# A nanobody against a pyridoxamine 5'-phosphate oxidase N-terminal domain

The target is a bacterial pyridoxamine 5'-phosphate oxidase N-terminal domain-containing protein.

Target sequence: MPLSPDVRALLEEPNFAHLATLMPDGSPHSAPVWVGVEGDRILIATGDGSLKGKNTKRDPRVSLSVVAMDNPYREAQLRGRVVERRPDPKLEVIDRISRKYTGKEFSMRGNPEQRVVLVIEVERARYTVLPFRHALPKHG

Starting nanobody, numbered sequentially along the chain: QVQLQESGGGLVQAGGSLRLSCAASGSISSFSAMGWYRQAPGKQREFVAISNKLIINYAGSVKGRFTISRDNAKNTVYLQMNSLEPEDTAVYYCNVLKSLKDYWGQGTQVTVSA

A model of the two together, with the target as the first chain:
Amino acid sequence: MPLSPDVRALLEEPNFAHLATLMPDGSPHSAPVWVGVEGDRILIATGDGSLKGKNTKRDPRVSLSVVAMDNPYREAQLRGRVVERRPDPKLEVIDRISRKYTGKEFSMRGNPEQRVVLVIEVERARYTVLPFRHALPKHG
Amino acid sequence: QVQLQESGGGLVQAGGSLRLSCAASGSISSFSAMGWYRQAPGKQREFVAISNKLIINYAGSVKGRFTISRDNAKNTVYLQMNSLEPEDTAVYYCNVLKSLKDYWGQGTQVTVSA
């Protein structure tokens, strides 16, 4: 589905997304991930043998929860599925995602032939700005 | 599409200062990474500095001498270069990373004479 401007902004910004996948027994697993946006699809770079790699190979259904780093009450809830598993043997996609989040290329360069990009088609999305004020920690 | 225009390069003596500017056309979020790379003759392009709303990072060779700053209202990034050394001589390129695509300016020459 097309991404709305508000959902697209959350995904383009260096916010953590919390990816849910299904374990072999059908129970949920959730982990924070880096994301990129390509057109109207969400990209997650991972190892092919990782838990999220294995889970999505078996069952492509996923969900994502995203809050903005600068306003934790600006949020999106997304449901979709992995529609492509794209090899990234030159680490080009993960390097761009890493530069988005850290300003540096991806530091873990071992086993590049095992690197895969999960391409996610979004099927449902909800964007919300909750009416709360957060007491953010001051930096030293 | 993002188009970038650098300015502020030139010839300067060692120990001197220059300020580079890079204006981006189009809508650039304050979270988009904008930054500077440089390429000396016969060398690979190397990272200099990057800024977005959450991070500022510098190459070790320029830390403490160079300062990156942004004017998000003008979609412009600046590089203040102080205590310049001859090894800083290079073409300086502005970079924006948006939607997993790199956009590059045409470059501006900085030459530091001994």
């Amino acid at each position: 589905m097309p991404l709305s401007p508000d959902v697209r902004a959350l995904l383009e910004e260096p916010n953590f997304a919390h990816l849910a996948t299904l374990m072999p027994d059908g129970s949920p697993h959730s982990a924070p991930v880096w994301v990129g946006v390509e057109g109207d699809r969400i990209l997650i770079a991972t190892g092919d043998g990782s838990l999220k790699g294995k889970n999505t190979k078996r069952d492509p259904r996923v969900s994502l929860s995203v809050v903005a780093m600068d306003n934790p009450y600006r949020e999106a809830q997304l449901r979709g599925r992995v529609v492509e598993r794209r090899p990234d043997p030159k680490l080009e996609v993960i390097d761009r995602i890493s530069r988005k989040y850290t300003g540096k290329e991806f530091s873990m360069r071992g086993n590049p032939e095992q690197r895969v990009v999960l391409v996610i088609e979004v099927e449902r999305a909800r964007y919300t700005v909750l009416p709360f004020r957060h007491a953010l920690p001051k930096h030293g | 599409q993002v188009q970038l225009q650098e300015s502020g390069g030139g010839l300067v003596q060692a120990g001197g200062s220059l300020r580079l500017s890079c204006a981006a056309s189009g809508s650039i979020s304050s979270f988009s990474a904008m930054g500077w790379y440089r390429q000396a003759p016969g060398k690979q392009r190397e990272f200099v500095a990057i800024s977005n709303k959450l991070i500022i990072n510098y190459a070790g060779s320029v830390k403490g001498r160079f300062t990156i700053s942004r004017d998000n209202a003008k979609n412009t990034v600046y590089l203040q270069m102080n205590s310049l050394e001859p090894e800083d001589t290079a073409v300086y390129y502005c970079n924006v990373l948006k939607s997993l695509k790199d956009y590059w300016g045409q470059g501006t020459q900085v030459t530091v004479s001994a």

All structures and changes in binding described here come from a computational model, and none is measured.

## CDR3 between strand and helix

The first trial puts phenylalanine in place of the binder's Leu100, which is predicted to be severely damaging. Leucine packs against the target's Gly36 on a strand and Arg96 and Ile97 on a helix, and its backbone hydrogen-bonds to Arg96. With phenylalanine, no reliable binding arrangement emerges. Both side chains are hydrophobic, so the rigid ring may simply fit poorly. Leucine stays.

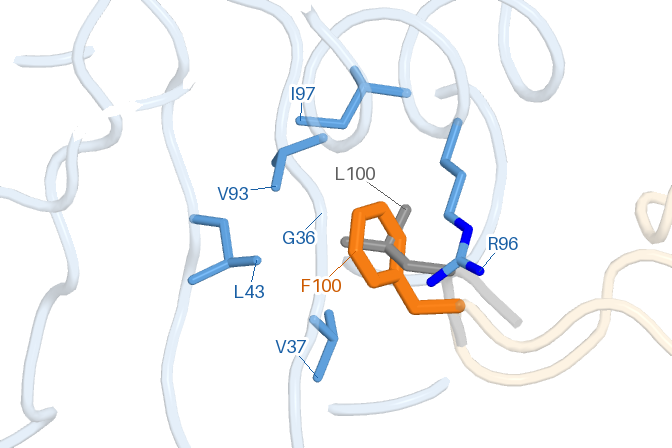
Phenylalanine (orange) in place of Leu100 (gray), near the target's Gly36, Arg96 and Ile97 (blue). Here and below, any dashes link polar atoms that lie close in one sampled model; the text counts only contacts that most of the models share.

## CDR1, CDR2 and the target's loops

Arginine in place of the binder's Asn57, in CDR2, leaves predicted binding essentially unchanged. Asparagine only grazes the target's Thr102 and Lys104. Arginine reaches far enough to hydrogen-bond to the Gly103 backbone and pack against Lys104, but this brings two positive charges together. The binder's Tyr37 also loses its hydrogen bond to the target's Arg99. Gains and costs may cancel, and the mutation is not kept.

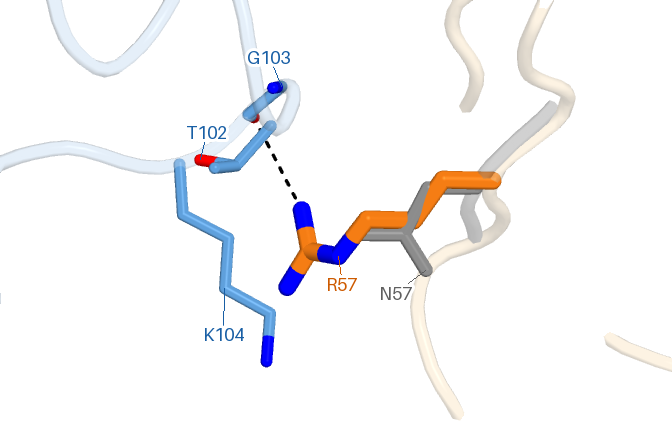
Arginine in place of Asn57, with the target's Thr102, Gly103 and Lys104.

The next trial combines glutamate in place of the binder's Phe31, in CDR1, with phenylalanine in place of Leu54, in CDR2. The pair is predicted to be tolerated, without gain. Phe31 rests on the target's Glu13 and Pro14, whereas glutamate loses the proline and sets its negative charge beside Glu13. Phe54 retains leucine's contacts with the target's Pro14 and Met69 and adds Asp70. The binder's Lys53 gains a salt bridge to Glu13 but approaches the target's positive Arg74. The two mutations cannot be judged separately here, and neither is kept.

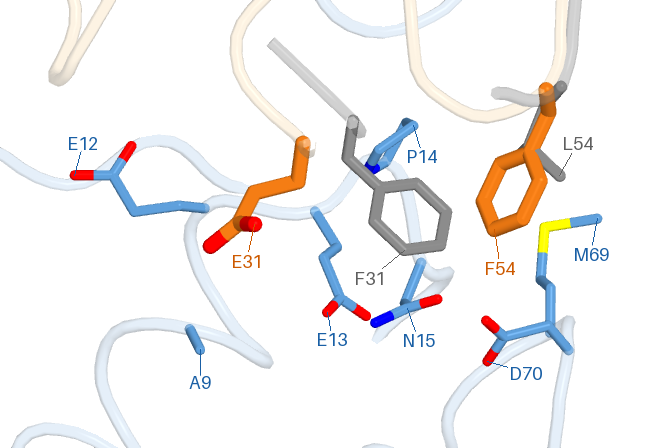
Glutamate in place of Phe31 and phenylalanine in place of Leu54, near the target's Glu13, Pro14, Met69 and Asp70.

Phenylalanine in place of the binder's Ile55 makes little difference to predicted binding. Isoleucine touches the target's Thr102, while the ring spreads across Lys100, Tyr101, Thr102 and Gly103. The binder's Asn57 gains a hydrogen bond to the Thr102 backbone, but Leu54 loses touch with Met69. Broader contact at one position may come at a neighbor's expense, and isoleucine is retained.

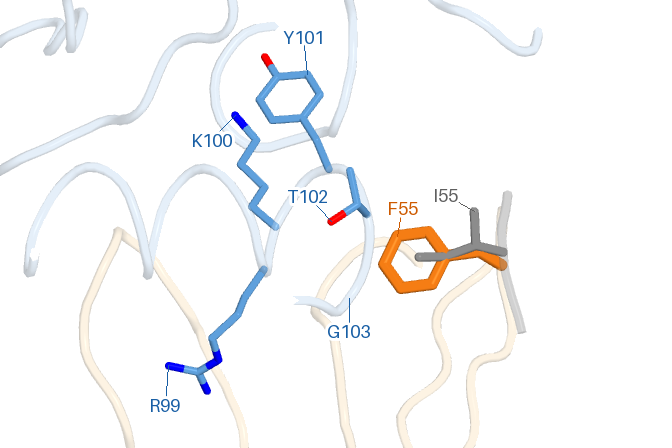
Phenylalanine in place of Ile55, along the target's Lys100 to Gly103.

With only phenylalanine in place of Leu54, the nanobody is a better predicted binder and becomes the best design so far. Its partners on the target remain Pro14 and Met69, so new contacts do not explain the gain. A flat ring may cover these nonpolar side chains more effectively. The result also suggests that Glu31 offset this benefit in the earlier pair.

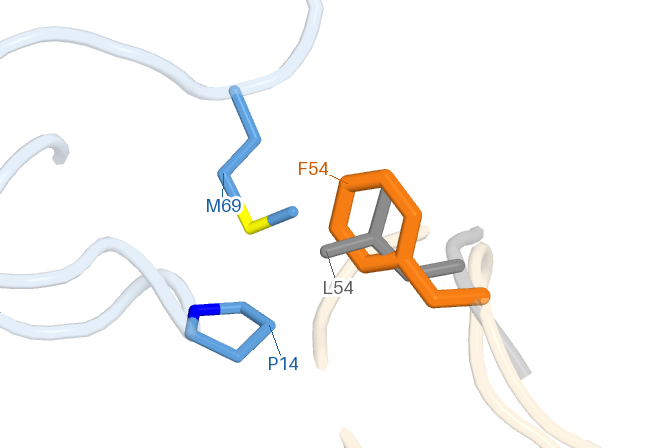
Phenylalanine in place of Leu54, against the target's Pro14 and Met69.

## CDR3 along the arginine-bearing helix

On the Phe54 design, threonine in place of the binder's Asp102 is predicted to be highly damaging. Aspartate forms salt bridges with the target's Arg96 and Arg99, which project from the same face of the helix. Neutral threonine cannot replace that attraction, a likely reason why the complex is no longer modelled with confidence. Aspartate stays.

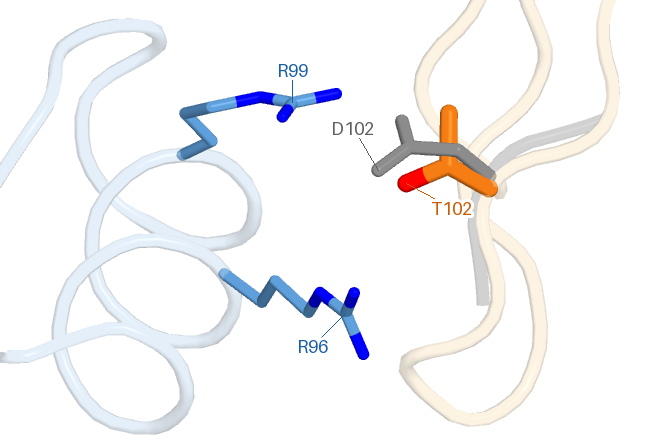
Threonine in place of Asp102, near the target's Arg96 and Arg99.

Glutamate in place of the binder's Leu100 yields a far poorer predicted binder and is discarded. In the best design so far, leucine touches the target's Leu43 as well as Gly36, Arg96 and Ile97. The variant has no dependable placement on the target. Despite the nearby arginine, burying a carboxylate in this largely nonpolar pocket is probably costly.

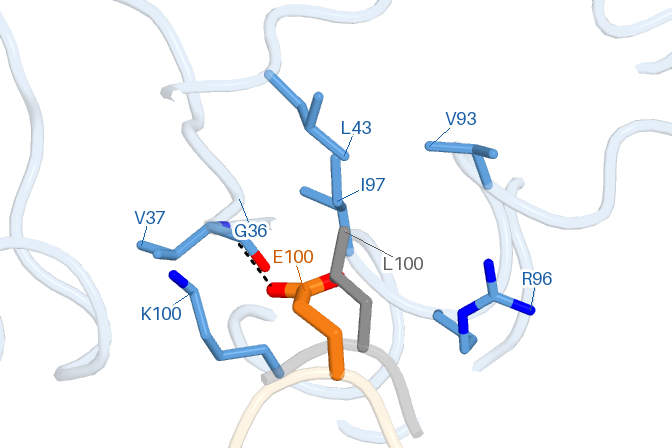
Glutamate in place of Leu100, among the target's Gly36, Leu43, Arg96 and Ile97.

Phenylalanine in place of Leu100, now alongside Phe54, is again predicted to do severe damage. Leucine's fit between the target's strands and helix gives way to an uncertain complex. The gain in CDR2 does not compensate, and leucine remains.

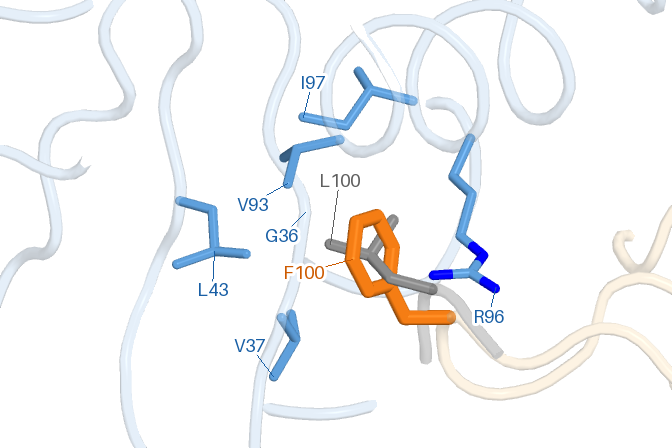
Phenylalanine in place of Leu100, near the target's Gly36, Leu43 and Ile97.

Arginine in place of the binder's Leu97 makes a much poorer predicted binder and is dropped. Leucine lies against the target's Arg96 and Arg99, whose hydrocarbon stems can offer a nonpolar surface. No convincing complex is found for the variant, plausibly because the added positive charge repels both arginines.

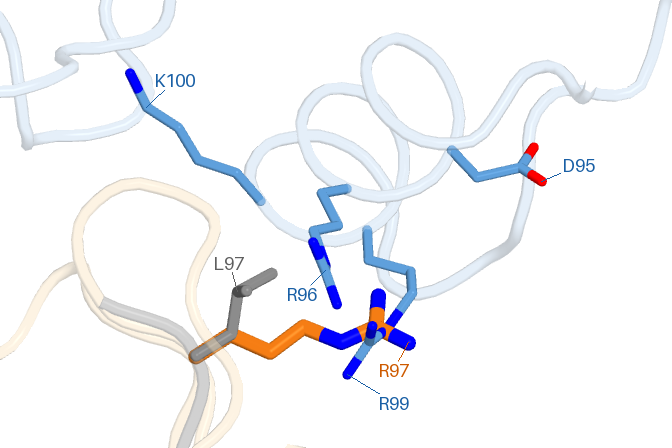
Arginine in place of Leu97, laid onto the earlier design's pose beside the target's Arg96, Arg99 and Lys100.

Tyrosine in place of the binder's Leu100 is predicted to be very damaging and is not kept. The model cannot settle on a bound arrangement. Tyrosine brings both a ring and a polar hydroxyl to leucine's site by the target's Leu43 and Ile97. Taken with phenylalanine and glutamate, this suggests a pocket selective for shape as well as nonpolar character.

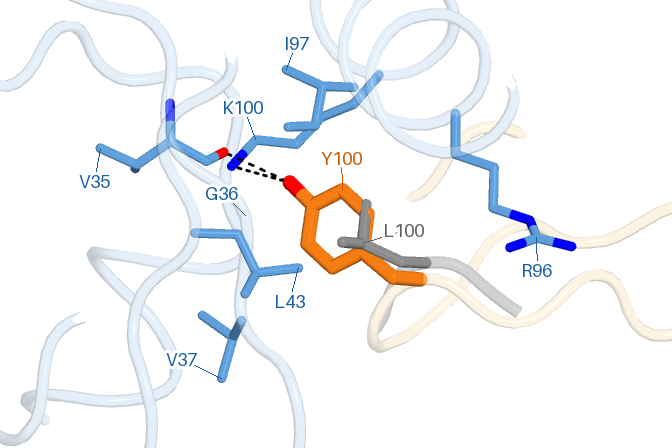
Tyrosine in place of Leu100, near the target's Gly36, Val37, Leu43 and Ile97.

Lysine in place of the binder's Leu97 also gives a far poorer predicted binder. Leucine's packing on the target's Arg96 and Arg99 is replaced by no trustworthy arrangement. Lysine is slimmer than arginine but equally positive, which points to repulsion or the loss of leucine's nonpolar fit. Leu97 stays.

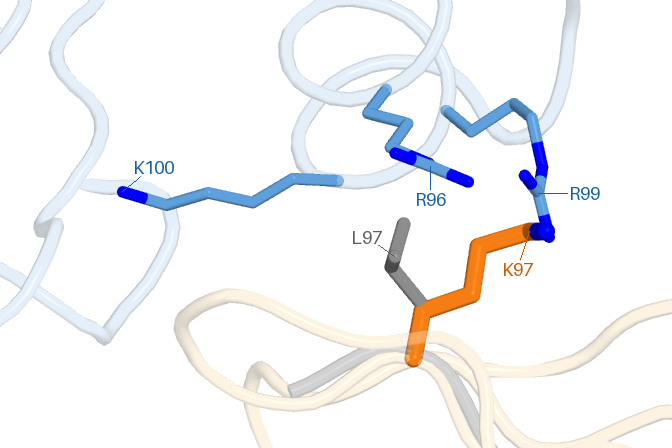
Lysine in place of Leu97, laid onto the earlier design's pose beside the target's Arg96, Arg99 and Lys100.

## Around the target's Asp70 and Lys104

Tyrosine in place of the binder's Phe31 is predicted to be tolerated but brings no advantage. The ring still packs on the target's Glu13, Pro14 and Asp70, and the hydroxyl adds a hydrogen bond to Asp70, which the binder's Phe54 now also touches. The new bond may merely replace one to water. The mutation is not carried forward.

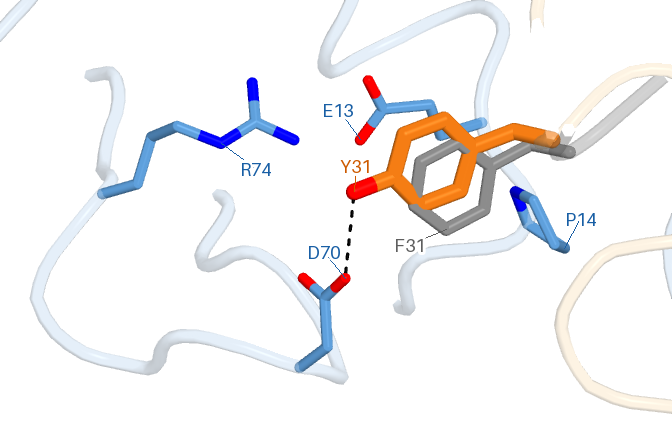
Tyrosine in place of Phe31, with the target's Glu13, Pro14 and Asp70.

Together, tyrosine in place of the binder's Phe54 and arginine in place of Asn57 are predicted to be advantageous, and both enter the best design so far. Tyr54 stays on the target's Pro14, giving up contact with Met69 and gaining a hydrogen bond to the Asp70 backbone. Arg57 packs against Lys104, which asparagine only brushes. Arginine alone made no difference earlier, hinting at a role for tyrosine, but the background differs and neither can take sole credit.

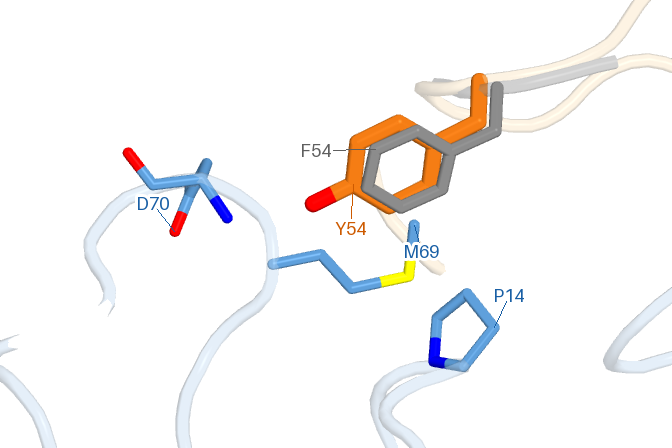
Tyrosine in place of Phe54, near the target's Pro14, Met69 and Asp70.

## The pocket at the target's Leu43

With Tyr54 and Arg57 present, phenylalanine in place of the binder's Leu100 once more gives a much poorer predicted binder and is rejected. Leucine still contacts the target's Gly36, Leu43, Arg96 and Ile97, while the variant cannot be placed with confidence. The same result across different CDR2 sequences suggests a local mismatch.

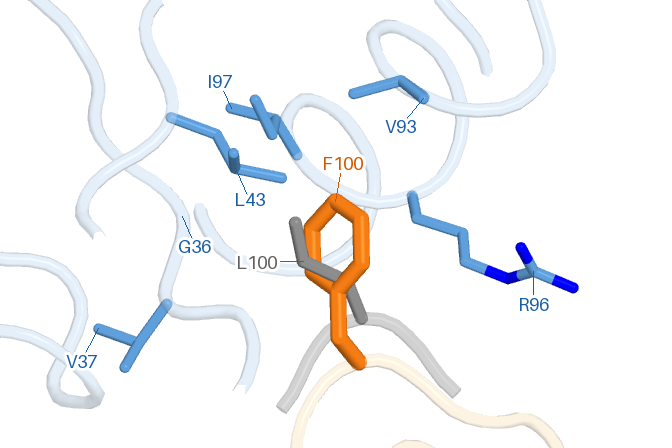
Phenylalanine in place of Leu100, beside the target's Gly36, Leu43, Arg96 and Ile97.

## CDR1 behind the contact surface

Valine in place of the binder's Met34 is predicted to be advantageous and is kept. Neither residue makes lasting contact with the target, so the effect appears indirect. The binder's Ser32 now packs on the target's Glu12 and hydrogen-bonds to its side chain and backbone. Meanwhile Phe31 leaves Glu13 and Pro14, and Tyr54 loses its bond to the Asp70 backbone. The shorter, branched valine may reposition CDR1 from within.

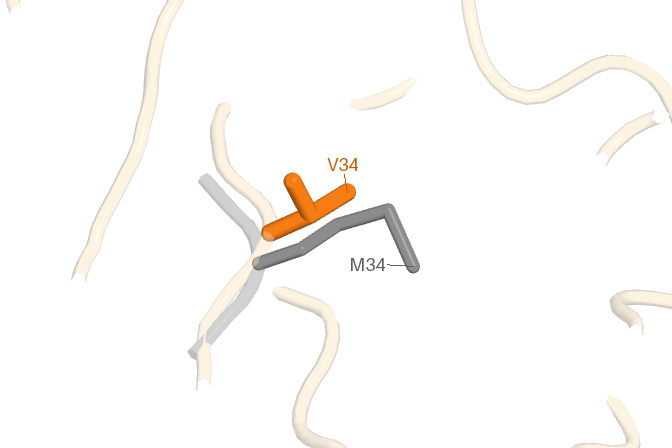
Valine in place of Met34, with no target residue close enough to be drawn.

## The interface as a whole

The best design overall carries Val34, Tyr54 and Arg57. It is a far better predicted binder than the starting nanobody, with a confidently modelled interface.

Its sequence is: QVQLQESGGGLVQAGGSLRLSCAASGSISSFSAVGWYRQAPGKQREFVAISNKYIIRYAGSVKGRFTISRDNAKNTVYLQMNSLEPEDTAVYYCNVLKSLKDYWGQGTQVTVSA

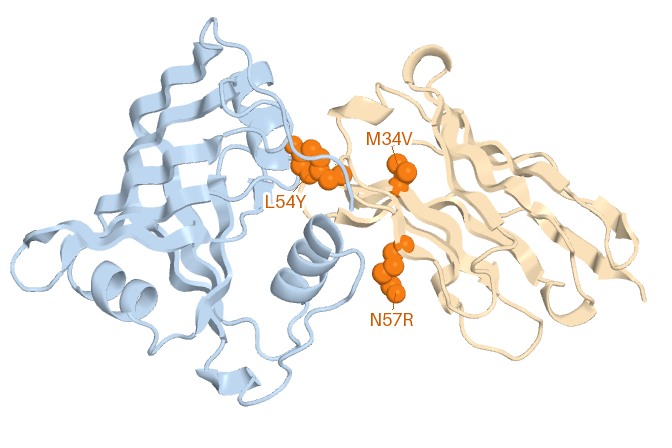
The whole final complex, with the target pale blue, the binder pale orange and the side chains that differ from the start as orange spheres.

The predictions favor preserving the CDR3 residues that meet the target's helix. The binder needs leucine at 100 for the pocket by the target's Gly36, Val37, Leu43 and Ile97, and nonpolar Leu97 and acidic Asp102 against the target's Arg96 and Arg99. They strongly disfavor a ring or glutamate at binder position 100, a positive charge at 97, and trading the charge at 102 for threonine.

On the loop side, the predictions favor an aromatic residue at binder position 54, over the target's Pro14 and Met69. In the best design, Tyr54 also hydrogen-bonds to Asn15 and the Met69 backbone. Around it, the binder's Lys53 pairs with the target's Glu13 and Asp70, Ser32 and Ser99 bond to Glu12, and Arg57 reaches Gly103 and Lys104. Valine is preferred to methionine at binder position 34, and an acid at 31 is probably best avoided. Extra contacts from Tyr31 or Phe55 bring no predicted benefit.